Engineer: The target is Plasmodium bis(5'-nucleosyl)-tetraphosphatase [asymmetrical]: MKINIIKAFGILLCRLKKYNPVTTGDINKFEFLFLKASYADKHWTPPKGLHENNESGLETAVRETLEETGINKDKYKLLNYQKTLKYNVKDKPKETTYYLAMLLNNEENVILSDEHTDYKWIGSHESDTYNLPESLADLLKEAEEFLNKEQL

The starting minibinder is: SERLRRRAERVAALQDRYRGAFHDLLGRLRQVQVSGDDSPAARREIADLKASLRSLNQWWDSVVEEAARLAQ

Folding the sequences together gives this model.
Amino acid sequence: MKINIIKAFGILLCRLKKYNPVTTGDINKFEFLFLKASYADKHWTPPKGLHENNESGLETAVRETLEETGINKDKYKLLNYQKTLKYNVKDKPKETTYYLAMLLNNEENVILSDEHTDYKWIGSHESDTYNLPESLADLLKEAEEFLNKEQL
Amino acid sequence: SERLRRRAERVAALQDRYRGAFHDLLGRLRQVQVSGDDSPAARREIADLKASLRSLNQWWDSVVEEAARLAQ
Repeated sequence: MKINIIKAFGILLCRLKKYNPVTTGDINKFEFLFLKASYADKHWTPPKGLHENNESGLETAVRETLEETGINKDKYKLLNYQKTLKYNVKDKPKETTYYLAMLLNNEENVILSDEHTDYKWIGSHESDTYNLPESLADLLKEAEEFLNKEQL
Repeated sequence: SERLRRRAERVAALQDRYRGAFHDLLGRLRQVQVSGDDSPAARREIADLKASLRSLNQWWDSVVEEAARLAQ
């Protein structure tokens, strides 16, 4: 009863990169949607938030994605992969569960709420560029392994 | 050079074909999912679509690998 774990839920939304391997040398196929927080450290995370009322974790993730990006669930296919990241914020335990999804069309517009100032489609090789914590960097690599293995 | 530019244009066209086919197959998979159809025919269609995606990704991997070799 004394320890309250803060639990958040989000969608790790994936799309195919558009690049030319001859000119870029980059062979990665996928990139993932990240939002830049408008508060505090202005960090980058996928869309996520706390659950409300009787929502499941997935229902929360879908609702928060719509609220924070404008992307409705009919625009992506949920994949059979999820991961819970565990960490501390100011010595309080926090968990975020991400559900992997693939965009059905790369041309979807992102419409940010006031909670975020920018968005980017980030490849796993760009984790250091955006100062992603190790847990998020590892998540991207694991999601890519799943995508390549499942061919989905 | 003109040779490098033509090669880059050819690879870009192949990528457009790859991305179009990928999204078509993915969309068809989602349509079966949302239909709720769990018949043997539906399961067979899912398996066929996944096999097609696997073949498409293998083909694209080959295109990328060959392009990387030629750029050396």

Analyst: All structures and binding outcomes here are predictions, with no experimental measurements behind them.

Engineer: Binder Arg30 hydrogen-bonds to the target backbone at Lys73 and Tyr76 and lies against Asp74, Lys77 and Leu104. Is R30N affinity-enhancing, affinity-reducing or affinity-neutral?

Analyst: It is predicted to be strongly affinity-enhancing, and the variant becomes the working design. Asn30 keeps only target Lys77 and Leu104, while binder Ala67 gains target Pro21. A short polar side chain may fit better here, though the contacts alone don't explain the gain.

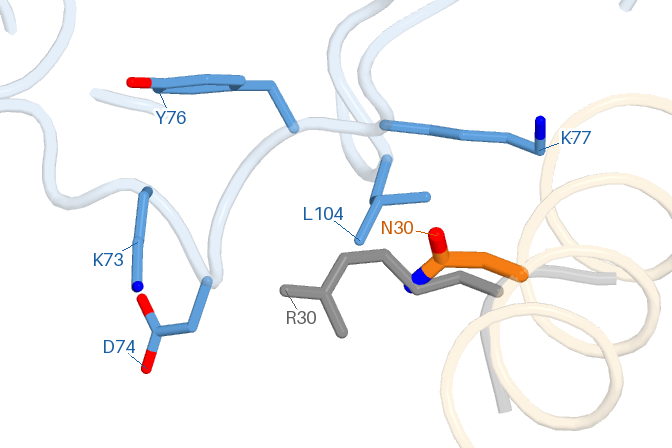
R30N beside target Lys73, Asp74, Tyr76, Lys77 and Leu104, with the old side chain gray, the new one orange and target residues blue. In every panel, a dashed line is a polar contact in that particular model; the description keeps to bonds found in a majority of the models.

Engineer: Binder Leu26 sits against target Lys77, Met102 and Leu104. With L26F, does the binder become less sticky?

Analyst: Yes, less sticky in the prediction, so Leu26 stays. Phenylalanine has the same partners, but binder Phe22 loses target Met102 and binder Val64 loses target Pro21. The ring may disturb the surrounding fit.

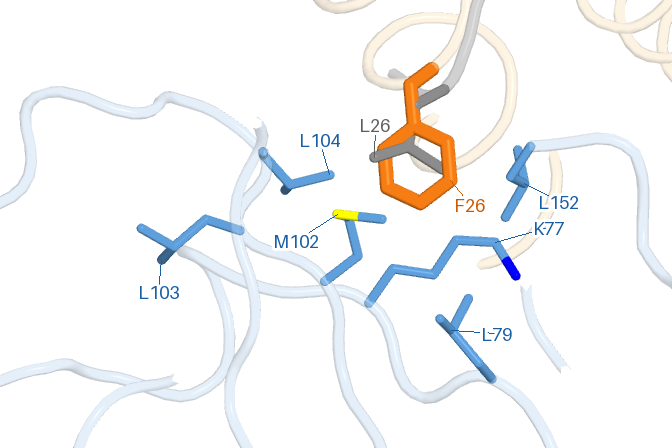
L26F among target Lys77, Met102 and Leu104.

Engineer: Binder Arg7 grazes target Val22, while binder Arg19 touches target Lys18 and hydrogen-bonds to the backbone of target Leu16. Is R7L/R19F a stronger binder?

Analyst: Yes, it is predicted to be stronger, and both substitutions join R30N in the working design. Leu7 rests on target Pro21, and Phe19 on target Leu16, Lys18 and Asn106. Binder Val11 and Val64 also gain target Tyr19. Added nonpolar contact and less positive charge near target Lys18 may help, but neither substitution can be credited alone.

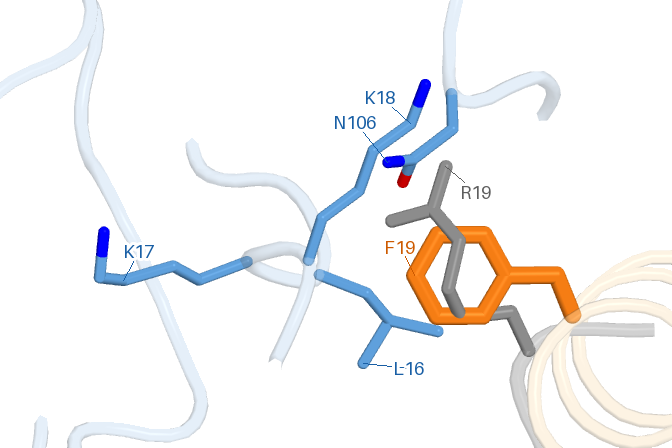
R19F beside target Leu16, Lys18 and Asn106.

Engineer: Binder Gln15 touches target Lys18 and hydrogen-bonds to the backbone of target Tyr19, one helical turn from the Phe19 contacts you describe. Would Q15H/F19W compromise the binder's hold?

Analyst: Yes, the modelled hold loosens, so neither is kept. Trp19 retains target Leu16, Lys18 and Asn106, while His15 touches target Lys18 without the backbone bond. That loss or the larger ring at binder position 19 could be responsible.

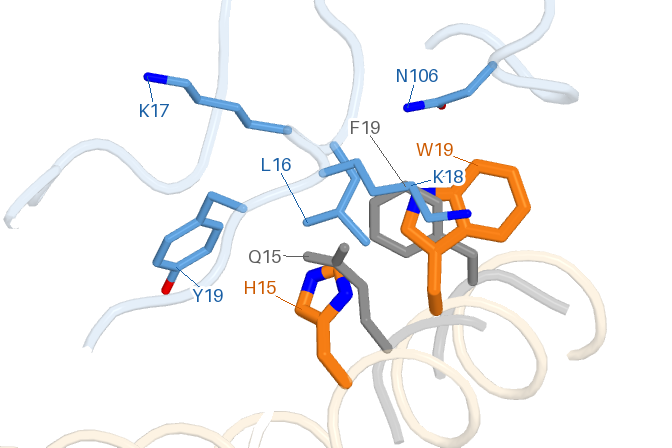
Q15H/F19W near target Leu16, Lys18, Tyr19 and Asn106.

Engineer: Back to binder Leu26, against target Lys77, Met102 and Leu104. Would you expect L26W to destabilise the complex?

Analyst: No, predicted stability is about the same, and Leu26 remains. Tryptophan adds target Leu79, Leu152 and a hydrogen bond to the backbone of target Leu103. These may offset the cost of fitting a ring here. Size alone cannot explain why the smaller phenylalanine fares worse.

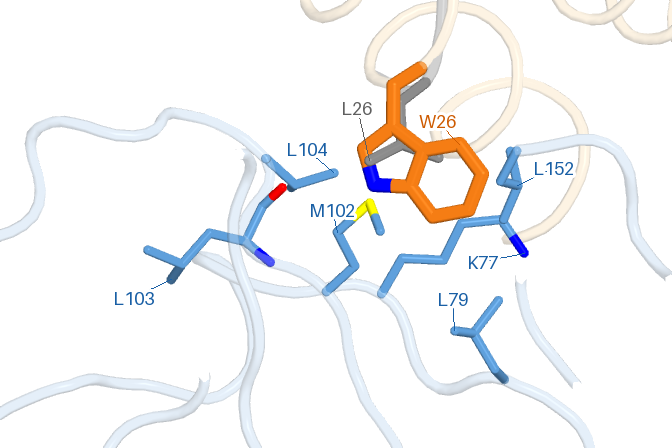
L26W among target Lys77, Leu79, Met102, Leu103, Leu104 and Leu152.

Engineer: Binder Phe22 contacts target Leu16, Met102 and Leu152. Arg54, on the binder's second helix, hydrogen-bonds to target Gln151. Would ordering F22L/R54Y give me a better binder?

Analyst: No, a far worse one is predicted, so both are dropped. Leu22 reaches only target Leu16, Tyr54 touches target Gln151 without the bond, and binder Leu26 loses target Lys77 and Met102. Leucine may cover too little of this hydrophobic patch, though the tyrosine could contribute.

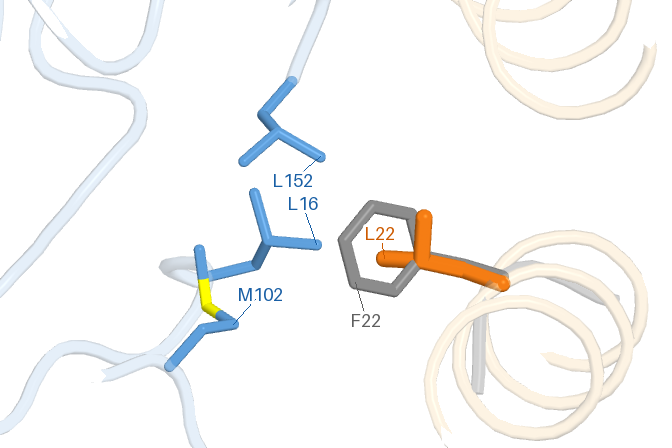
F22L beside target Leu16, Met102 and Leu152.

Engineer: Binder Tyr18 touches target Leu16 and hydrogen-bonds to target Lys29, and binder Ala71 meets target Pro21. How would you categorise Y18A/A71G?

Analyst: As affinity-reducing in the predictions, so the working design stands. Neither new residue keeps a steady target contact. Removing the ring and its hydroxyl may be costly, and glycine may also loosen the second helix.

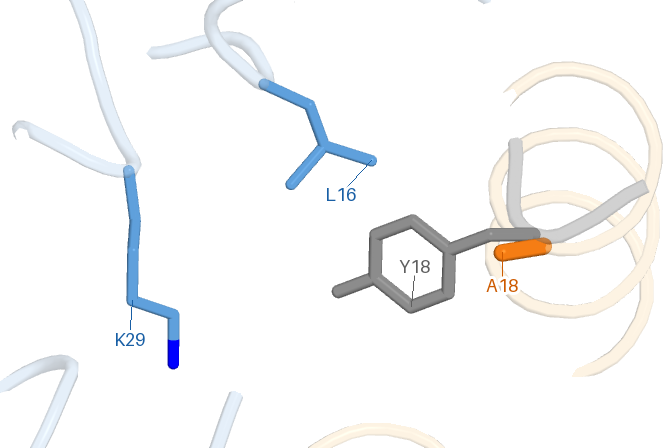
Y18A near target Leu16 and Lys29.

Engineer: Binder Ala8 skims target Asn20, Pro21 and Val22, while binder Asn30 rests on target Lys77 and Leu104. Does A8F/N30I make the binder less sticky?

Analyst: Yes, it is computed to be much less sticky, and neither is kept. Phe8 meets target Asn20, Ile30 retains only target Lys77, and binder His23 loses target Asn105 and Asn106. Either the bulky ring or the branched isoleucine might shift how the first helix sits.

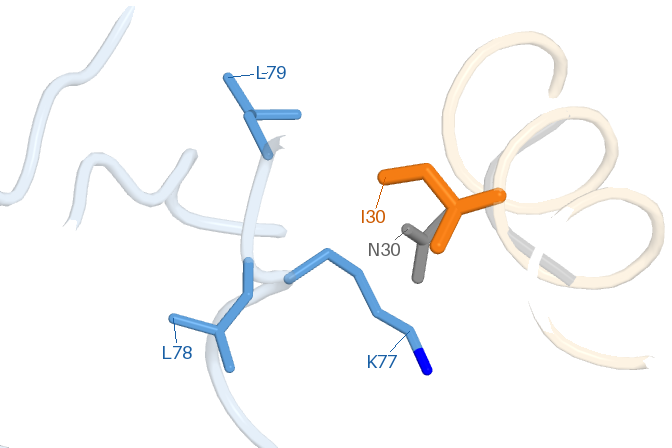
N30I near target Lys77, Leu78 and Leu79, with the old binder laid onto the new pose.

Engineer: Binder Leu49, in the second helix, has no lasting target contact. Is the L49I variant a stronger binder?

Analyst: No, it is expected to bind about as well, so Leu49 stays. Ile49 is also off the interface, which probably explains the tolerance. The salt bridge from binder Asp61 to target Lys29 disappears without evident cost.

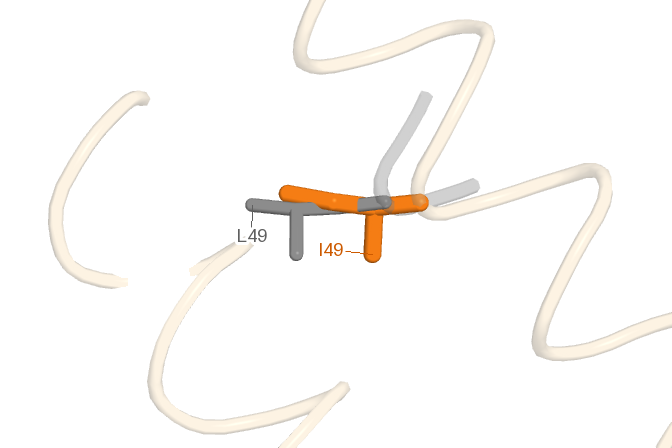
L49I, with no target residue close enough to draw.

Engineer: Binder Val11 nestles against target Tyr19 and Pro21, and binder Gln15 touches target Lys18 and bonds to the backbone of target Tyr19. Would V11F/Q15L compromise the hold?

Analyst: Yes, severely in the prediction, and the pair is discarded. The variant cannot be placed reliably on the target, so its contacts are unknown. Phenylalanine might crowd the target loop, and leucine's side chain cannot make glutamine's hydrogen bond.

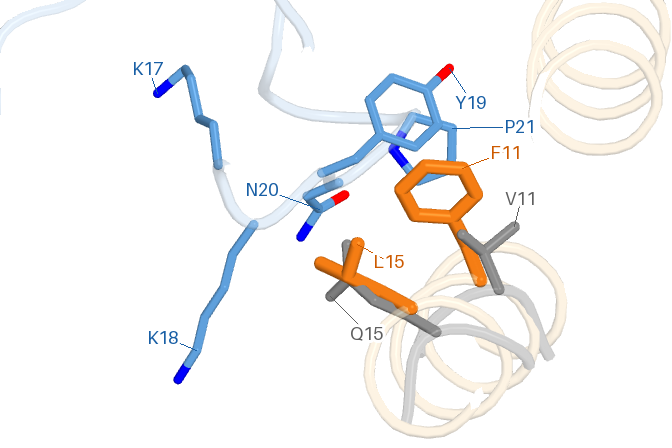
V11F/Q15L laid onto the earlier design's pose, near target Lys18, Tyr19 and Pro21.

Engineer: Binder Asn30 lies against target Lys77 and Leu104. Would you expect N30D to destabilise the complex?

Analyst: No, modelled stability hardly changes, and Asn30 stays. Aspartate keeps both partners. Its negative charge brings no evident benefit beside the lysine, suggesting that a short polar shape matters more.

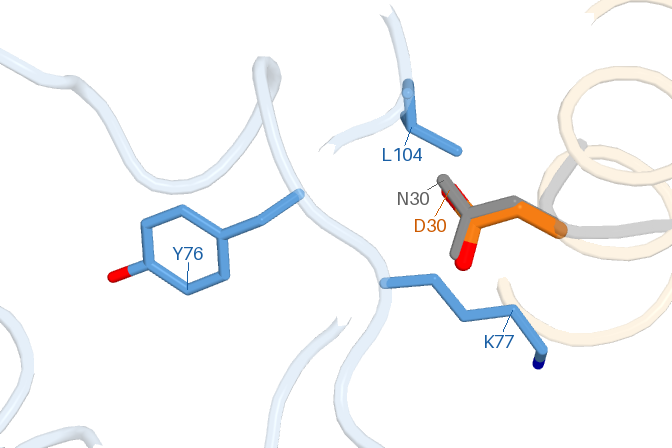
N30D beside target Tyr76, Lys77 and Leu104.

Engineer: Binder Arg54 touches and hydrogen-bonds to target Gln151. Would ordering R54N give me a better binder than I have now?

Analyst: No, an equivalent one is predicted, so Arg54 remains. Asn54 still touches target Gln151 but loses the hydrogen bond, which therefore seems to contribute little.

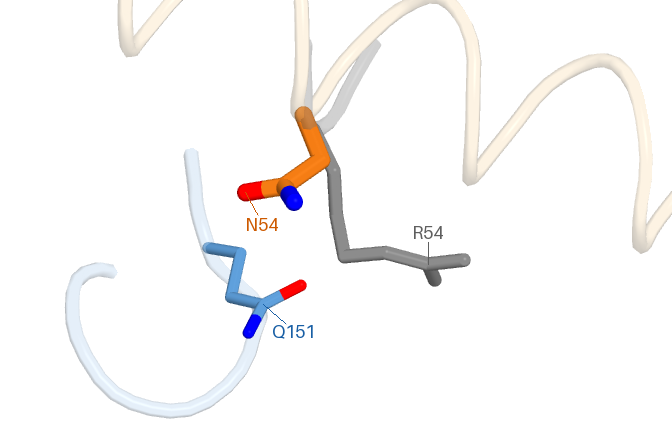
R54N beside target Gln151.

Engineer: Binder Leu7 rests on target Pro21, and binder Trp60 on target Tyr19. Does L7F/W60I enhance affinity, reduce it or leave it alone?

Analyst: It greatly reduces predicted affinity and is not carried forward. Phe7 only brushes target Val22, Ile60 has no steady partner, and binder Ala67 and Ala71 lose target Pro21. Both helices appear to lose their seating on this loop, but this step cannot separate the two causes.

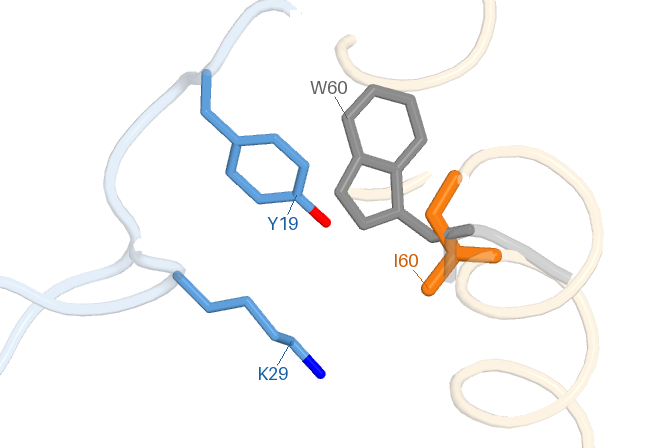
W60I near target Tyr19 and Lys29.

Engineer: Binder Val64 also leans on target Tyr19. Is the V64Q variant a stronger binder?

Analyst: No, computed binding is about equal, and Val64 stays. Gln64 keeps that contact and adds a backbone hydrogen bond with the same tyrosine. The bond may only repay the cost of taking polar groups out of water.

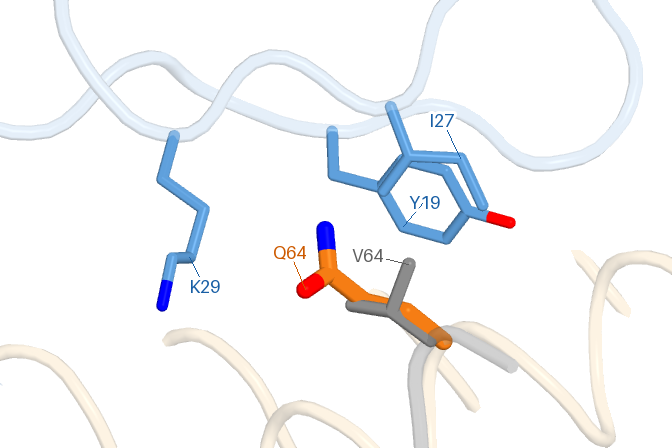
V64Q near target Tyr19, Ile27 and Lys29.

Engineer: Binder Leu7 contacts target Pro21, and binder Phe19 covers target Leu16, Lys18 and Asn106. With L7R/F19Y, does the binder become less sticky?

Analyst: Yes, less sticky as modelled, so Leu7 and Phe19 remain. Arg7 has no steady contact, and binder Ala67 and Ala71 lose target Pro21. The new tyrosine bonds to the target backbone at Lys17 and Lys18 but gives up target Asn106. The lost packing may outweigh those hydrogen bonds.

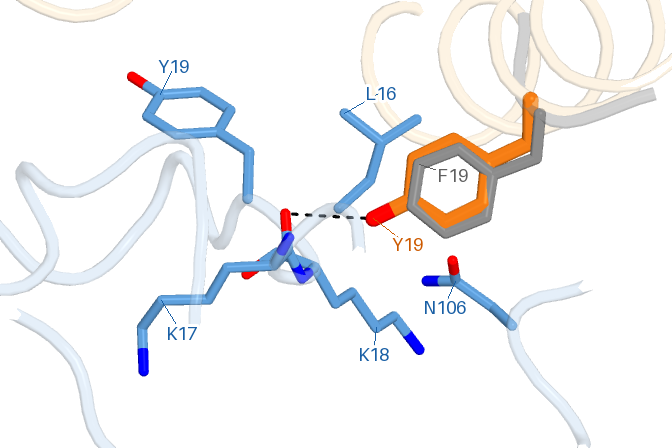
F19Y beside target Leu16, Lys17, Lys18 and Asn106.

Engineer: Returning to binder Arg54 and its hydrogen bond with target Gln151, would R54K destabilise the complex?

Analyst: No, stability is expected to be similar, and Arg54 is kept. Lysine touches target Gln151 without bonding to it. Since neutral asparagine does as well, positive charge seems unnecessary here too.

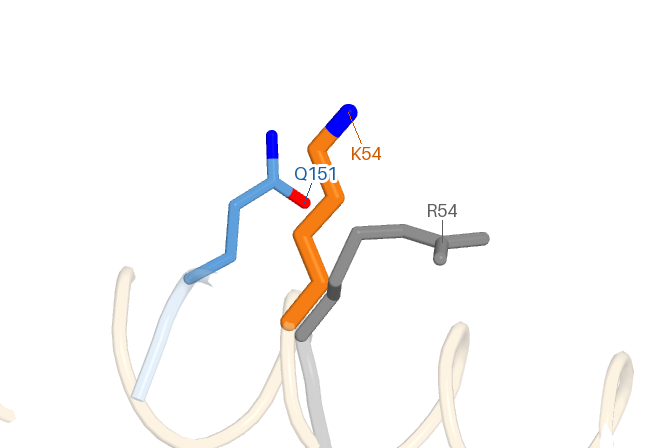
R54K beside target Gln151.

Engineer: Binder Val11 contacts target Tyr19 and Pro21, while binder Ala68 scarcely reaches that tyrosine. Would ordering V11I/A68K give me a better binder?

Analyst: No, the prediction is an equivalent binder, so neither is adopted. Ile11 keeps both partners, and Lys68 only grazes target Tyr19 and Ile27. Isoleucine probably preserves valine's branched fit, with the lysine too peripheral to matter.

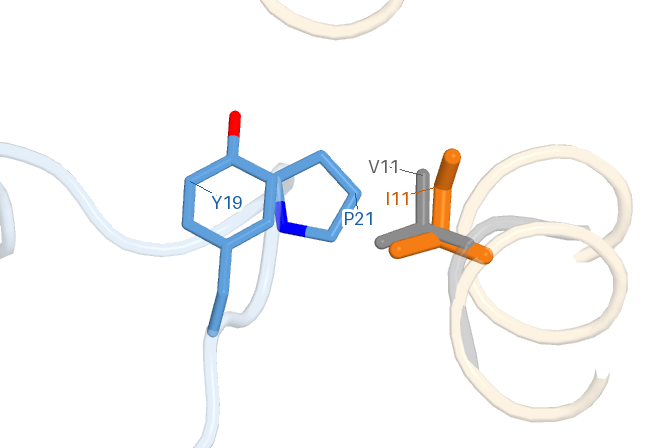
V11I beside target Tyr19 and Pro21.

Engineer: Binder Gln15 touches target Lys18 and bonds to the backbone of target Tyr19. Binder His23 lies along target Leu104, Asn105 and Asn106, hydrogen-bonding to the last. Which category fits Q15E/H23F?

Analyst: Affinity-neutral by prediction, leaving the working design unchanged. Glu15 preserves both of glutamine's interactions. Phe23 loses histidine's bond but adds target Leu16, while binder Phe22 loses target Met102. The gains and losses may cancel.

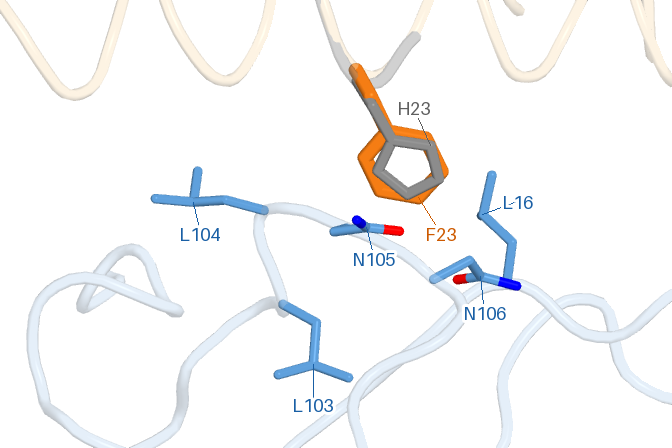
H23F near target Leu16, Leu104, Asn105 and Asn106.

Engineer: Would H23Y alone, at that same contact with target Leu104, Asn105 and Asn106, compromise the hold?

Analyst: Unlikely; the predicted hold is about the same, and His23 stays. Tyr23 keeps those partners and the bond to target Asn106, adds target Leu16 and Leu103, and bonds to the backbone of target Leu16. The contacts don't explain why this brings no gain.

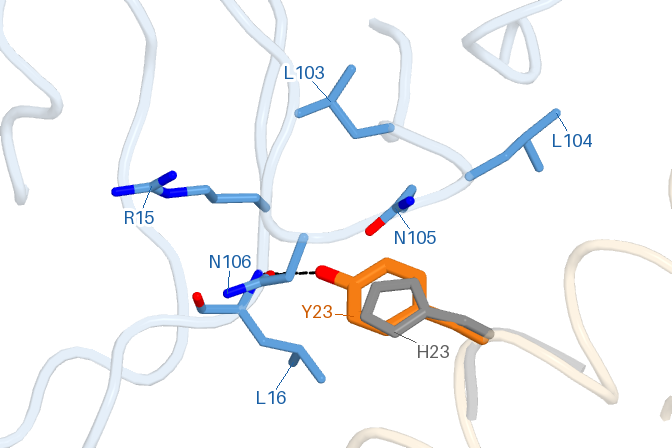
H23Y among target Leu16, Leu103, Leu104, Asn105 and Asn106.

Engineer: Which design comes out best overall?

Analyst: The one carrying R7L/R19F/R30N, which has a confidently modelled interface and is predicted to bind far better than the start: SERLRRLAERVAALQDRYFGAFHDLLGRLNQVQVSGDDSPAARREIADLKASLRSLNQWWDSVVEEAARLAQ

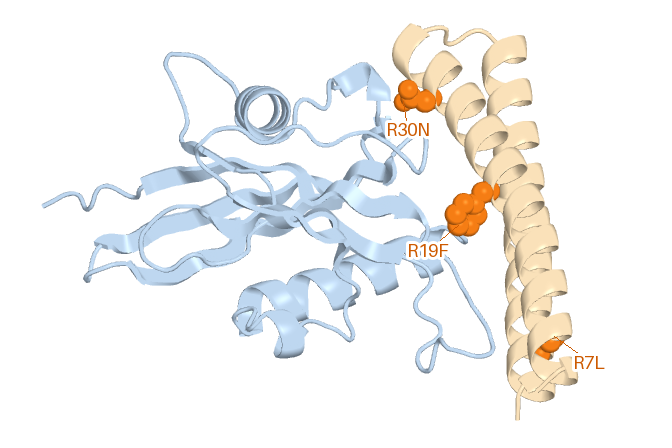
The whole final complex, with the target pale blue, the binder pale orange and the R7L/R19F/R30N side chains as orange spheres.

Engineer: What does this target want from a binder?

Analyst: The predictions favor nonpolar packing in two areas. Binder Tyr18, Phe19 and Phe22 set aromatic rings around target Leu16, with binder Leu26 extending the cover over target Met102 and Leu104. At target Tyr19 and Pro21, they favor binder Leu7, Trp60 and valine or isoleucine at position 11. Much of this rests on paired substitutions, so individual contributions are uncertain.

Among the binder's polar positions, they favor a side chain at 15 that bonds to the target backbone, as glutamine and glutamate do, and short asparagine or aspartate at 30. Positions 23, 49, 54 and 64 tolerate some change, and extra hydrogen bonds do not reliably improve predicted binding.

They argue against binder Arg30 and Phe26 and, less directly, against shrinking the aromatics at 18, 22 and 60 or putting phenylalanine at 7, 8 or 11.